Designing a minibinder against Vibrio quinol monooxygenase

Target, quinol monooxygenase from Vibrio: MIHLTATFHAQPGKEQELKEVLTRALEPTRNEEGCVRYQLFQDKDNACHFVFQEQFKDQQAFELHGKTEHFALLISQIDNLLECEPKLVFFDEL

Starting binder: NNNSNSAKALAFKQFQFMNYEFFLSELREDPEAQRELSEFYNSAMAEYRERVRRGELSDEEAKRFFDRAFEELEEKFEELMARVRAKRAAQ

The two are predicted to dock like this:
Amino acid sequence: MIHLTATFHAQPGKEQELKEVLTRALEPTRNEEGCVRYQLFQDKDNACHFVFQEQFKDQQAFELHGKTEHFALLISQIDNLLECEPKLVFFDEL
Amino acid sequence: NNNSNSAKALAFKQFQFMNYEFFLSELREDPEAQRELSEFYNSAMAEYRERVRRGELSDEEAKRFFDRAFEELEEKFEELMARVRAKRAAQ
Repeated sequence: MIHLTATFHAQPGKEQELKEVLTRALEPTRNEEGCVRYQLFQDKDNACHFVFQEQFKDQQAFELHGKTEHFALLISQIDNLLECEPKLVFFDEL
Repeated sequence: NNNSNSAKALAFKQFQFMNYEFFLSELREDPEAQRELSEFYNSAMAEYRERVRRGELSDEEAKRFFDRAFEELEEKFEELMARVRAKRAAQ
């Protein structure tokens, strides 16, 4: 089981466009056989701050996610919207 | 995409997120091993970025580059993970 968060920071004034791009990835990712959880959150105090909470069955499922057309589309659309590089943090479930 | 540089940027991001970041997190209990993996990764990626900047990679060559980079990174990761497991067993 792979547990991670992926954090994205929009450029000022790009937060609505980033929200739309990230939201469009939700259903296609949730439809992946290896996807157990895929939720998107927007920080209540900072509209530019977004976090995915993600869970995949195993490493292979996570690698396959990165090869999907919807992931490719997501990556192609976010480069001009981000303030900085996305941050991934991997977790152990206690 | 009709933009060859966009395809190469995508391949780089896929490799970074799905392989490098994951392997780095698996070494989290040993910061020295993490630094070794990071140095290995950054050296390989510096070569890729330079060749892309110079226009010296076709899409086919970039694919071959990442196929080799994946194999080499995985081998390096397994070497480092074996050391981490050995340190853990000695405790």

The structures and binding effects described here, however plausible, are computed predictions, not measurements.

1. Here lysine in place of Ser25, in the binder's first helix, is examined. Predicted binding is greatly diminished. The serine rests against target Phe90, whereas the lysine variant cannot be placed reliably on the target. A long, charged side chain probably fits poorly beside this ring, and the starting design remains the current lead.

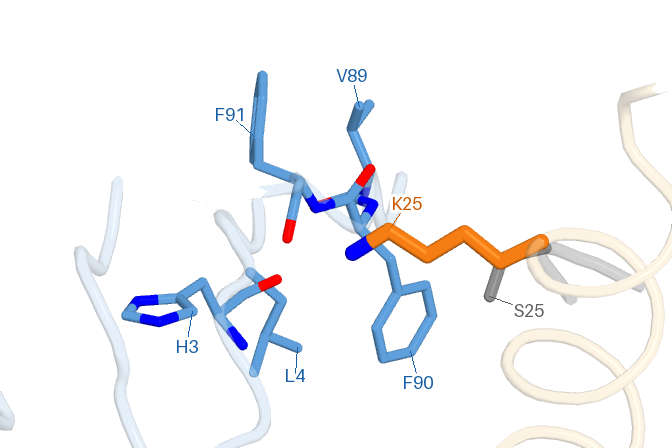
Lysine (orange) in place of binder Ser25 (gray), overlaid on the earlier pose, with target residues including Val89, Phe90 and Phe91 in blue. Throughout, dashed lines are the polar contacts of just the one model drawn; the text goes by what most predictions agree on, which may be fewer bonds.

2. According to the structural model, leucine in place of binder Ser25 sharply decreases binding. Again no dependable binding arrangement emerges. Since a hydrophobic residue fares poorly as well, size may matter more than charge next to target Phe90.

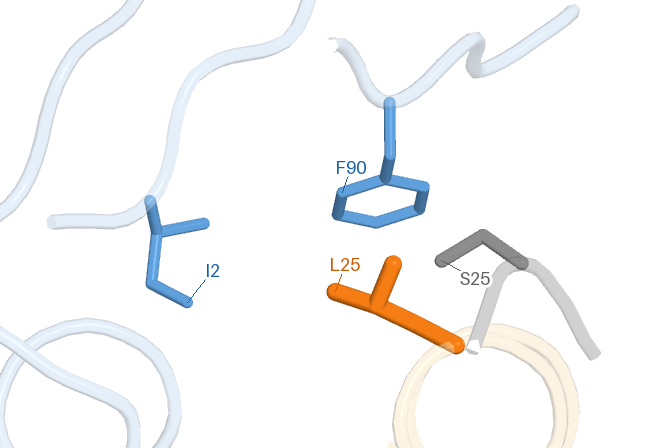
Leucine in place of binder Ser25, with target Ile2 and Phe90.

3. Asparagine in place of Gln14, proline in place of Phe22 and isoleucine in place of Phe70 are predicted to render the binder less potent than the current lead. Beforehand, Gln14 touches target Phe71 and hydrogen-bonds to the target backbone at Gly66, while Phe22 lies against target Ile2, Gln59 and Phe90. Phe70, in the third helix, has no lasting contact. The variant's placement is uncertain. Proline could disrupt the first helix, but its effect is not isolated.

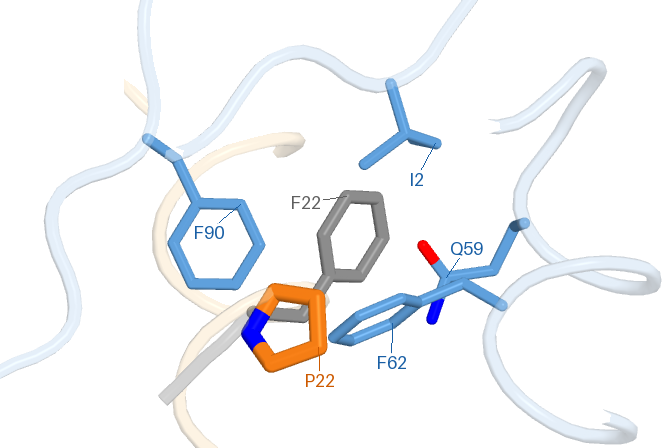
Proline in place of binder Phe22, with target Ile2, Gln59, Phe62 and Phe90.

4. This round examines tryptophan in place of Phe17, in the binder's first helix. Predicted binding is greatly enhanced, and the variant becomes the current lead. Both rings lie against target Pro86 and Leu88, but the binder shifts. Its Leu10 trades target Ala72 for Asp79, its Ala11 meets target Ala72, and its Gln14 reaches target Ile75. Binder Lys13 loses its contact with target Ile75 and its salt bridge to target Glu85. The broader indole ring may cover the nonpolar patch better and seat the helix more favorably.

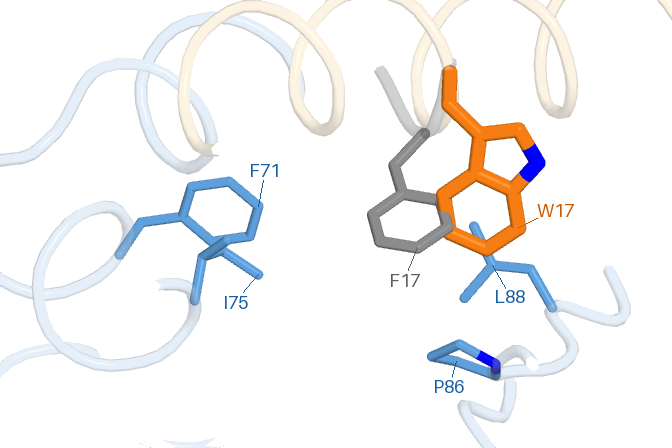
Tryptophan in place of binder Phe17, with target Phe71, Ile75, Pro86 and Leu88.

5. In the model, lysine in place of binder Leu10 leaves binding essentially unaffected. Early in the first helix, leucine touches target Ile75 and Asp79. Lysine gives up the former and forms a salt bridge with the latter. Gain and loss may cancel, and leucine stays.

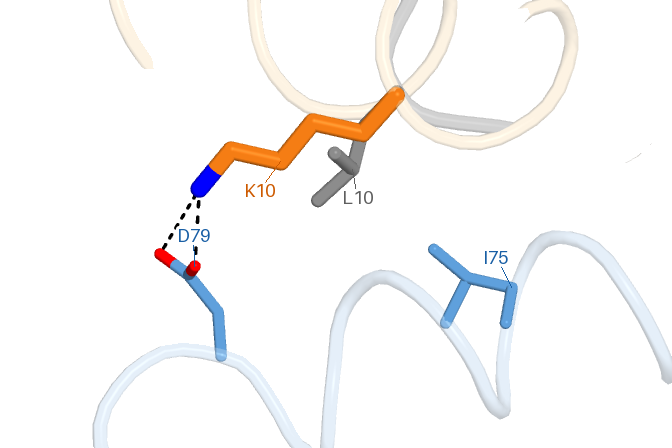
Lysine in place of binder Leu10, with target Ile75 and Asp79.

6. Histidine in place of Met18, tyrosine in place of Asn19 and asparagine in place of Glu74 are expected to render the binder far less potent. Histidine keeps methionine's contacts with target Phe62, Gly66 and Phe71. Tyrosine leans on target Glu63, which Asn19 only grazes, and Asn74 removes a negative charge near that same glutamate. However, the binder shifts: its Leu10 leaves target Asp79 for Phe71 and Ala72, its Ala11 and Gln14 lose target Ala72 and Phe71 respectively, and its Lys13 regains target Glu85. Polar histidine may suit the aromatic patch poorly, though no single mutation can be blamed.

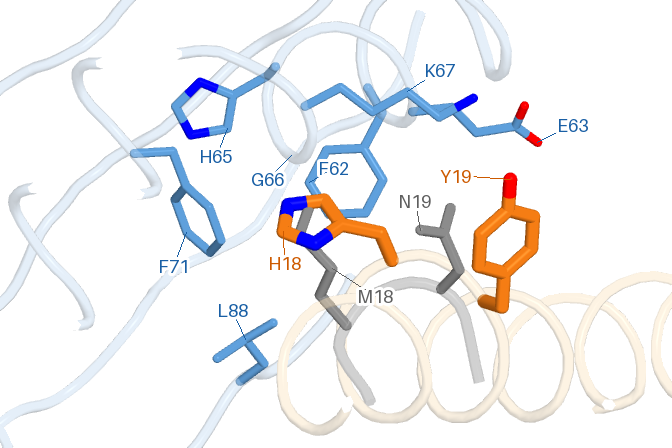
Histidine and tyrosine in place of binder Met18 and Asn19, with target residues including Phe62, Glu63 and Phe71.

7. Here glutamine in place of binder Phe22 is examined. Computed binding is greatly diminished. In the current lead, the ring spans target Ile2, Gln59, Phe62 and Phe90. Of these, glutamine keeps only Ile2 and Phe90, and the binder shifts as in round 6. This largely hydrophobic surface seems to need more than a slender, polar side chain.

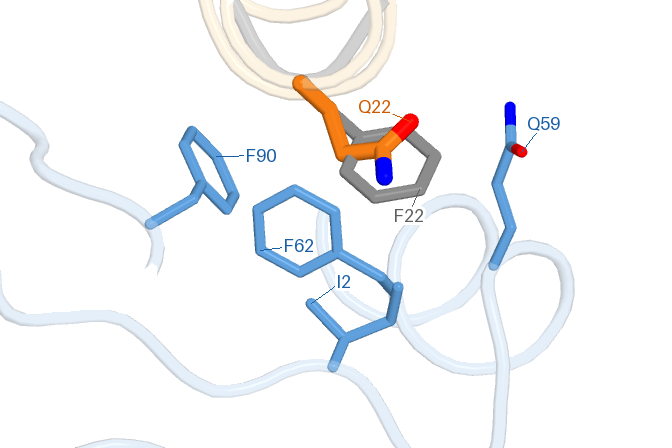
Glutamine in place of binder Phe22, with target Ile2, Gln59, Phe62 and Phe90.

8. According to the model, asparagine in place of binder Phe70 strongly decreases binding. In the current lead, this third-helix ring rests on target Glu63. Asparagine loses that contact, and the shift of round 6 recurs. The ring may also brace the binder's helices, which would help explain so large a loss.

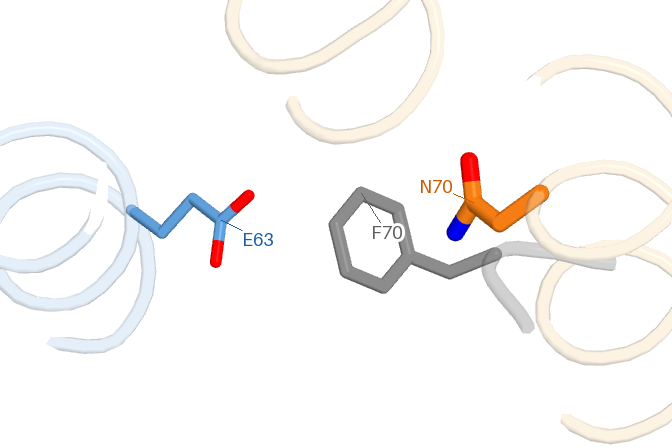
Asparagine in place of binder Phe70, with target Glu63.

9. Tyrosine in place of both Ala7 and Phe15, with isoleucine in place of Phe22, is predicted to render the binder far less potent. All lie in the first helix, where Ala7 skims target Ser76 and Phe15 covers target Glu63, Gly66 and Lys67. The variant finds no convincing position on the target. Losing the ring at binder position 22 is a plausible cause, given round 7, but either tyrosine could contribute.

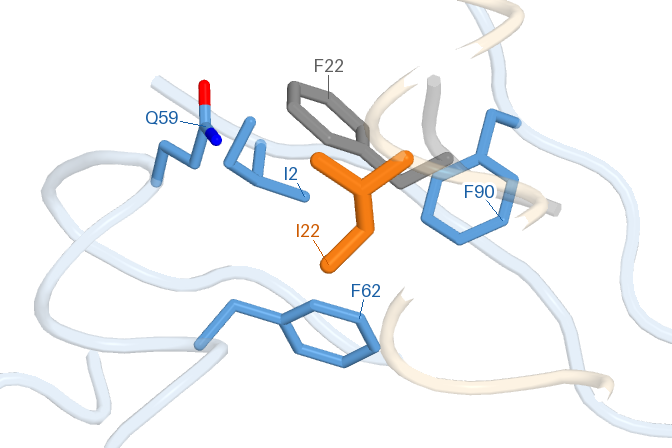
Isoleucine in place of binder Phe22, with target Ile2, Gln59, Phe62 and Phe90.

10. This round examines serine in place of binder Ala7, with tyrosine in place of both Met18 and Phe70. Predicted binding falls steeply. Binder Ser7 makes no stable contact. Binder Tyr18 hydrogen-bonds to target Glu54 and trades target Gly66 for His65 and Leu88, while binder Tyr70 hydrogen-bonds to target Glu63 and touches target Lys67. Binder Gln14 loses target Phe71. New hydrogen bonds evidently guarantee nothing, perhaps because polar groups must shed water to form them.

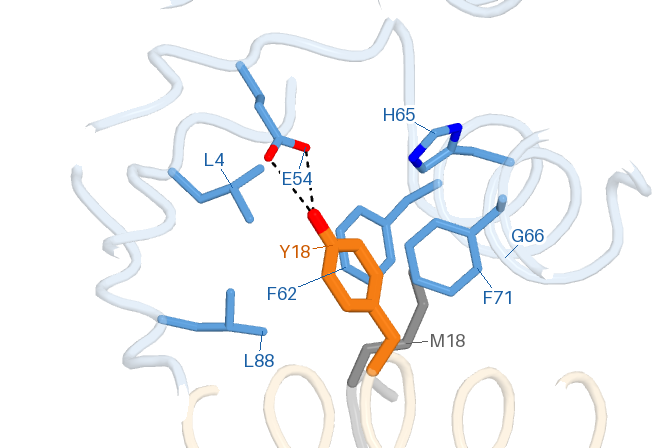
Tyrosine in place of binder Met18, with target residues including Glu54, Phe62, His65, Phe71 and Leu88.

11. In the model, methionine in place of binder Gln14, tyrosine in place of Phe22 and lysine in place of Glu74 together increase binding. All three pass into the current lead. Met14 keeps the contacts with target Phe71 and Ile75, now with a matching nonpolar side chain. Tyr22 preserves the old ring's contacts, and binder Phe23 gains target Gln59. On the third helix, Lys74 turns a likely repulsion from target Glu63 into a salt bridge. Each mutation makes chemical sense, but their contributions cannot be separated.

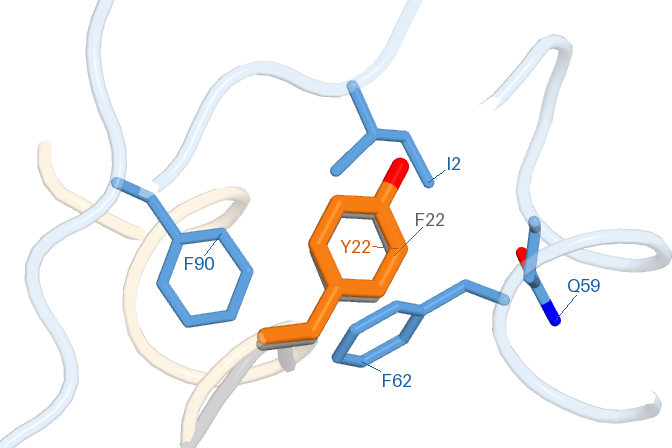
Tyrosine in place of binder Phe22, with target Ile2, Gln59, Phe62 and Phe90.

12. Tyrosine in place of Met18, now alone, is expected to render the binder less potent than the current lead. On the target, it keeps Phe62 and Phe71, loses Gly66 and adds His65 and Leu88. Flexible methionine probably fits this site better than a rigid ring bearing a polar group, consistent with rounds 6 and 10.

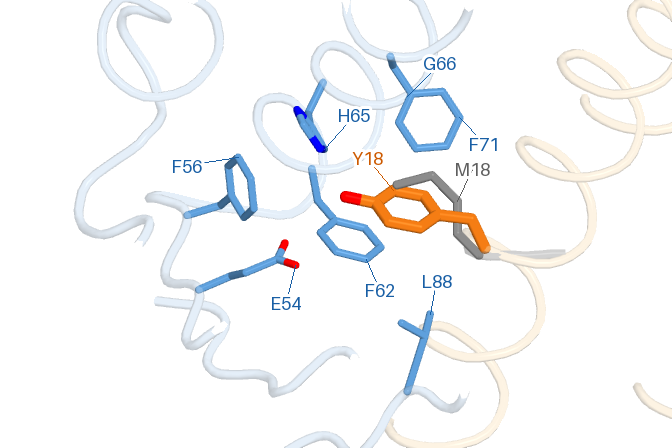
Tyrosine in place of binder Met18, with target residues including Phe62, His65, Gly66 and Phe71.

13. Here glutamine in place of binder Glu36 is examined. Predicted binding is about the same. Neither side chain engages the target from this second-helix position, so the charge presumably matters little. Glutamate is retained.

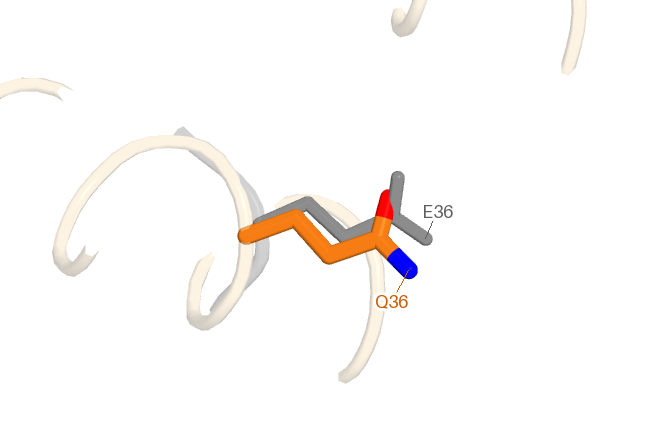
Glutamine in place of binder Glu36, with no target residue near enough to show.

14. According to the model, threonine in place of binder Ser25 decreases binding. Both touch target Phe90, so the contacts alone do not explain the loss. The added methyl group may crowd the site, in keeping with the results for lysine and leucine.

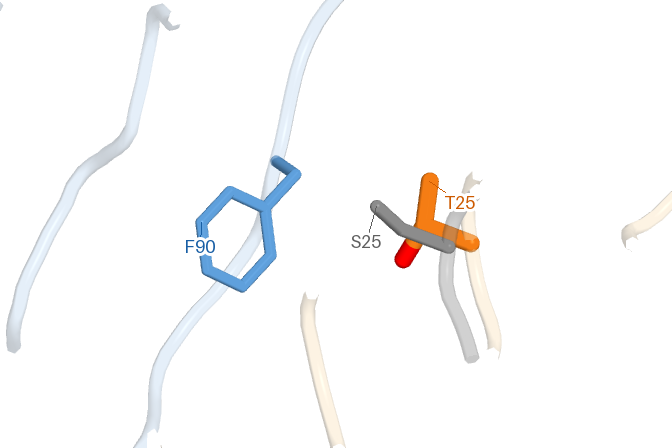
Threonine in place of binder Ser25, with target Phe90.

15. Lysine in place of Leu10, arginine in place of Lys13 and alanine in place of Pro31 are predicted to leave the binder about equally potent. Lys10 again exchanges target Ile75 for a salt bridge to target Asp79. Binder positions 13 and 31, in the first and second helices, have no persistent target contact before or after. None of these mutations is kept.

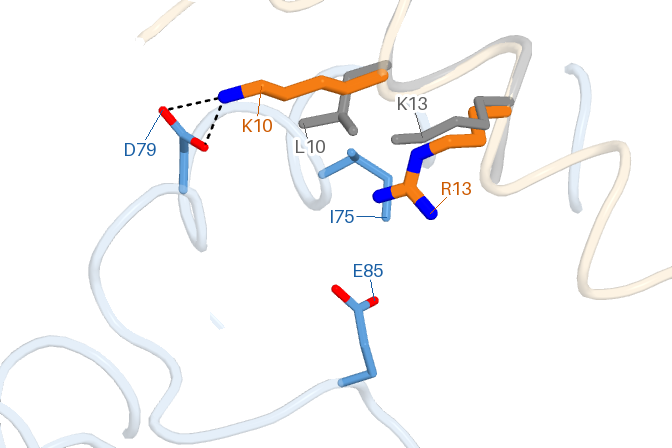
Lysine and arginine in place of binder Leu10 and Lys13, with target Ile75, Asp79 and Glu85.

16. This round examines leucine in place of binder Phe12, lysine in place of Leu24 and valine in place of Phe65. Computed binding is greatly diminished, and the variant has no trustworthy placement. None of the original residues holds on to the target, so direct contacts offer no explanation. These hydrophobic side chains of the first and third helices may instead support the binder's fold.

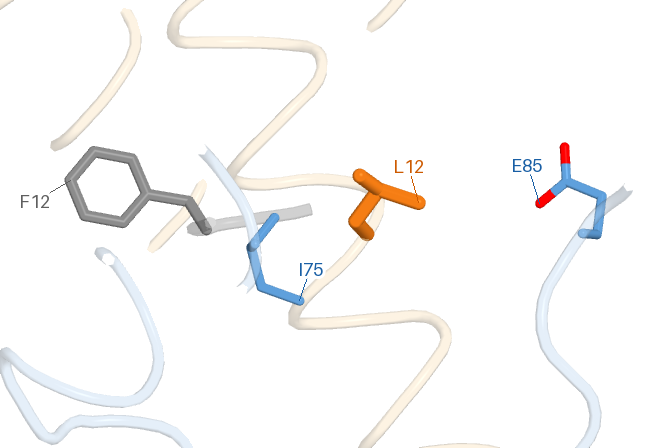
Leucine in place of binder Phe12, overlaid on the earlier pose, with target Ile75 and Glu85.

17. In the model, lysine in place of Leu10, made alone on the current lead, leaves binding essentially unaffected. As in rounds 5 and 15, an ion pair with target Asp79 appears to be worth about as much as hydrophobic contact with target Ile75. Leucine remains.

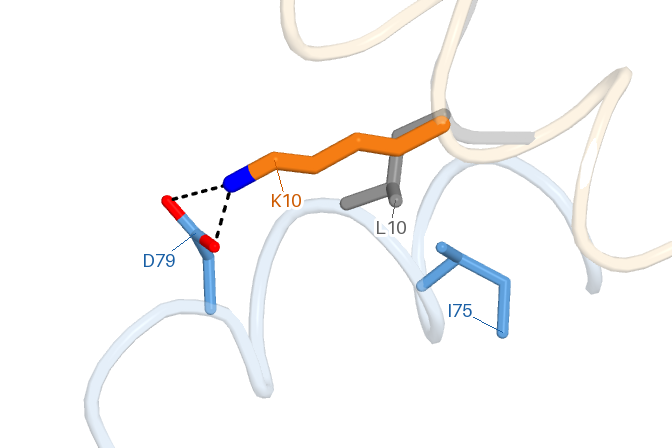
Lysine in place of binder Leu10, with target Ile75 and Asp79.

18. Proline in place of Glu56 is expected to leave the binder about as potent as the current lead. The position lies in a loop and makes no regular target contact with either residue. Loops often accept proline more readily than helices do, which may explain the tolerance. The mutation is not adopted.

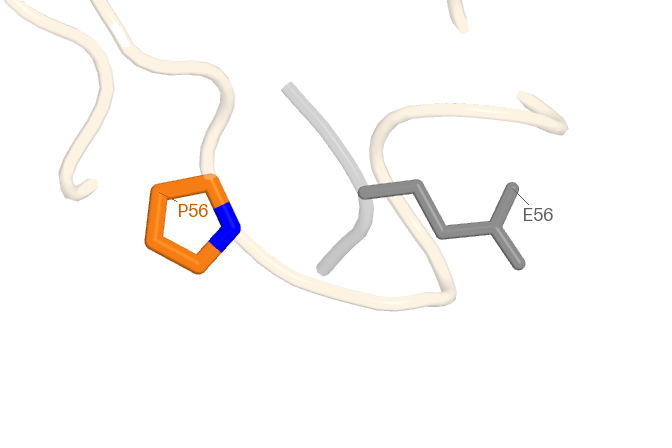
Proline in place of binder Glu56, with the earlier binder overlaid on the new pose and no target residue near enough to show.

The best design overall comes from round 11 and is predicted to bind far better than the start. It carries methionine in place of Gln14, tryptophan in place of Phe17, tyrosine in place of Phe22 and lysine in place of Glu74.

Final binder: NNNSNSAKALAFKMFQWMNYEYFLSELREDPEAQRELSEFYNSAMAEYRERVRRGELSDEEAKRFFDRAFEELKEKFEELMARVRAKRAAQ

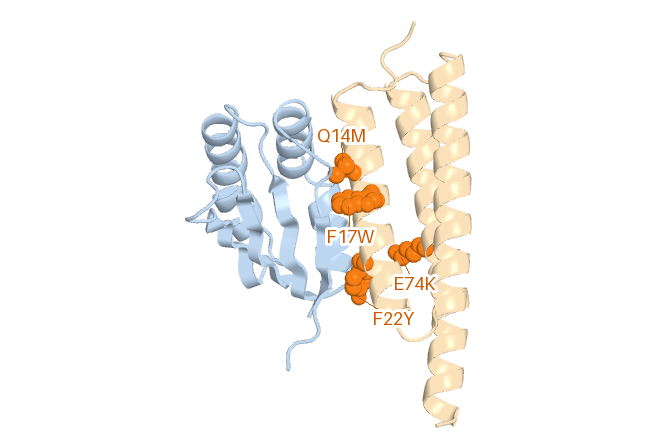
The final complex, with the target pale blue, the binder pale orange and the side chains that differ from the start as orange spheres.

For this target, the predictions favor a mostly hydrophobic face on the binder's first helix. The clearest gain comes from tryptophan at position 17, against target Pro86 and Leu88. Position 18 favors flexible methionine against target Phe62, Gly66 and Phe71. Position 22 favors an aromatic ring across target Ile2, Gln59, Phe62 and Phe90, and position 25 a small serine beside target Phe90. Methionine at position 14, against target Phe71 and Ile75, belongs to a favorable combination, while position 10 accepts leucine or lysine.

Around this face, binder Phe15 and Phe70 both meet target Glu63, and binder Lys74, from that same combination, complements its charge. Binder Arg28 pairs with target Asp92, although its importance is untested.

The predictions argue against enlarging binder Ser25, putting polar rings at position 18, removing the rings at positions 22 and 70, and changing several hydrophobic residues that may support the fold. They give no reason to sacrifice well-fitted nonpolar contact merely to add a hydrogen bond or salt bridge.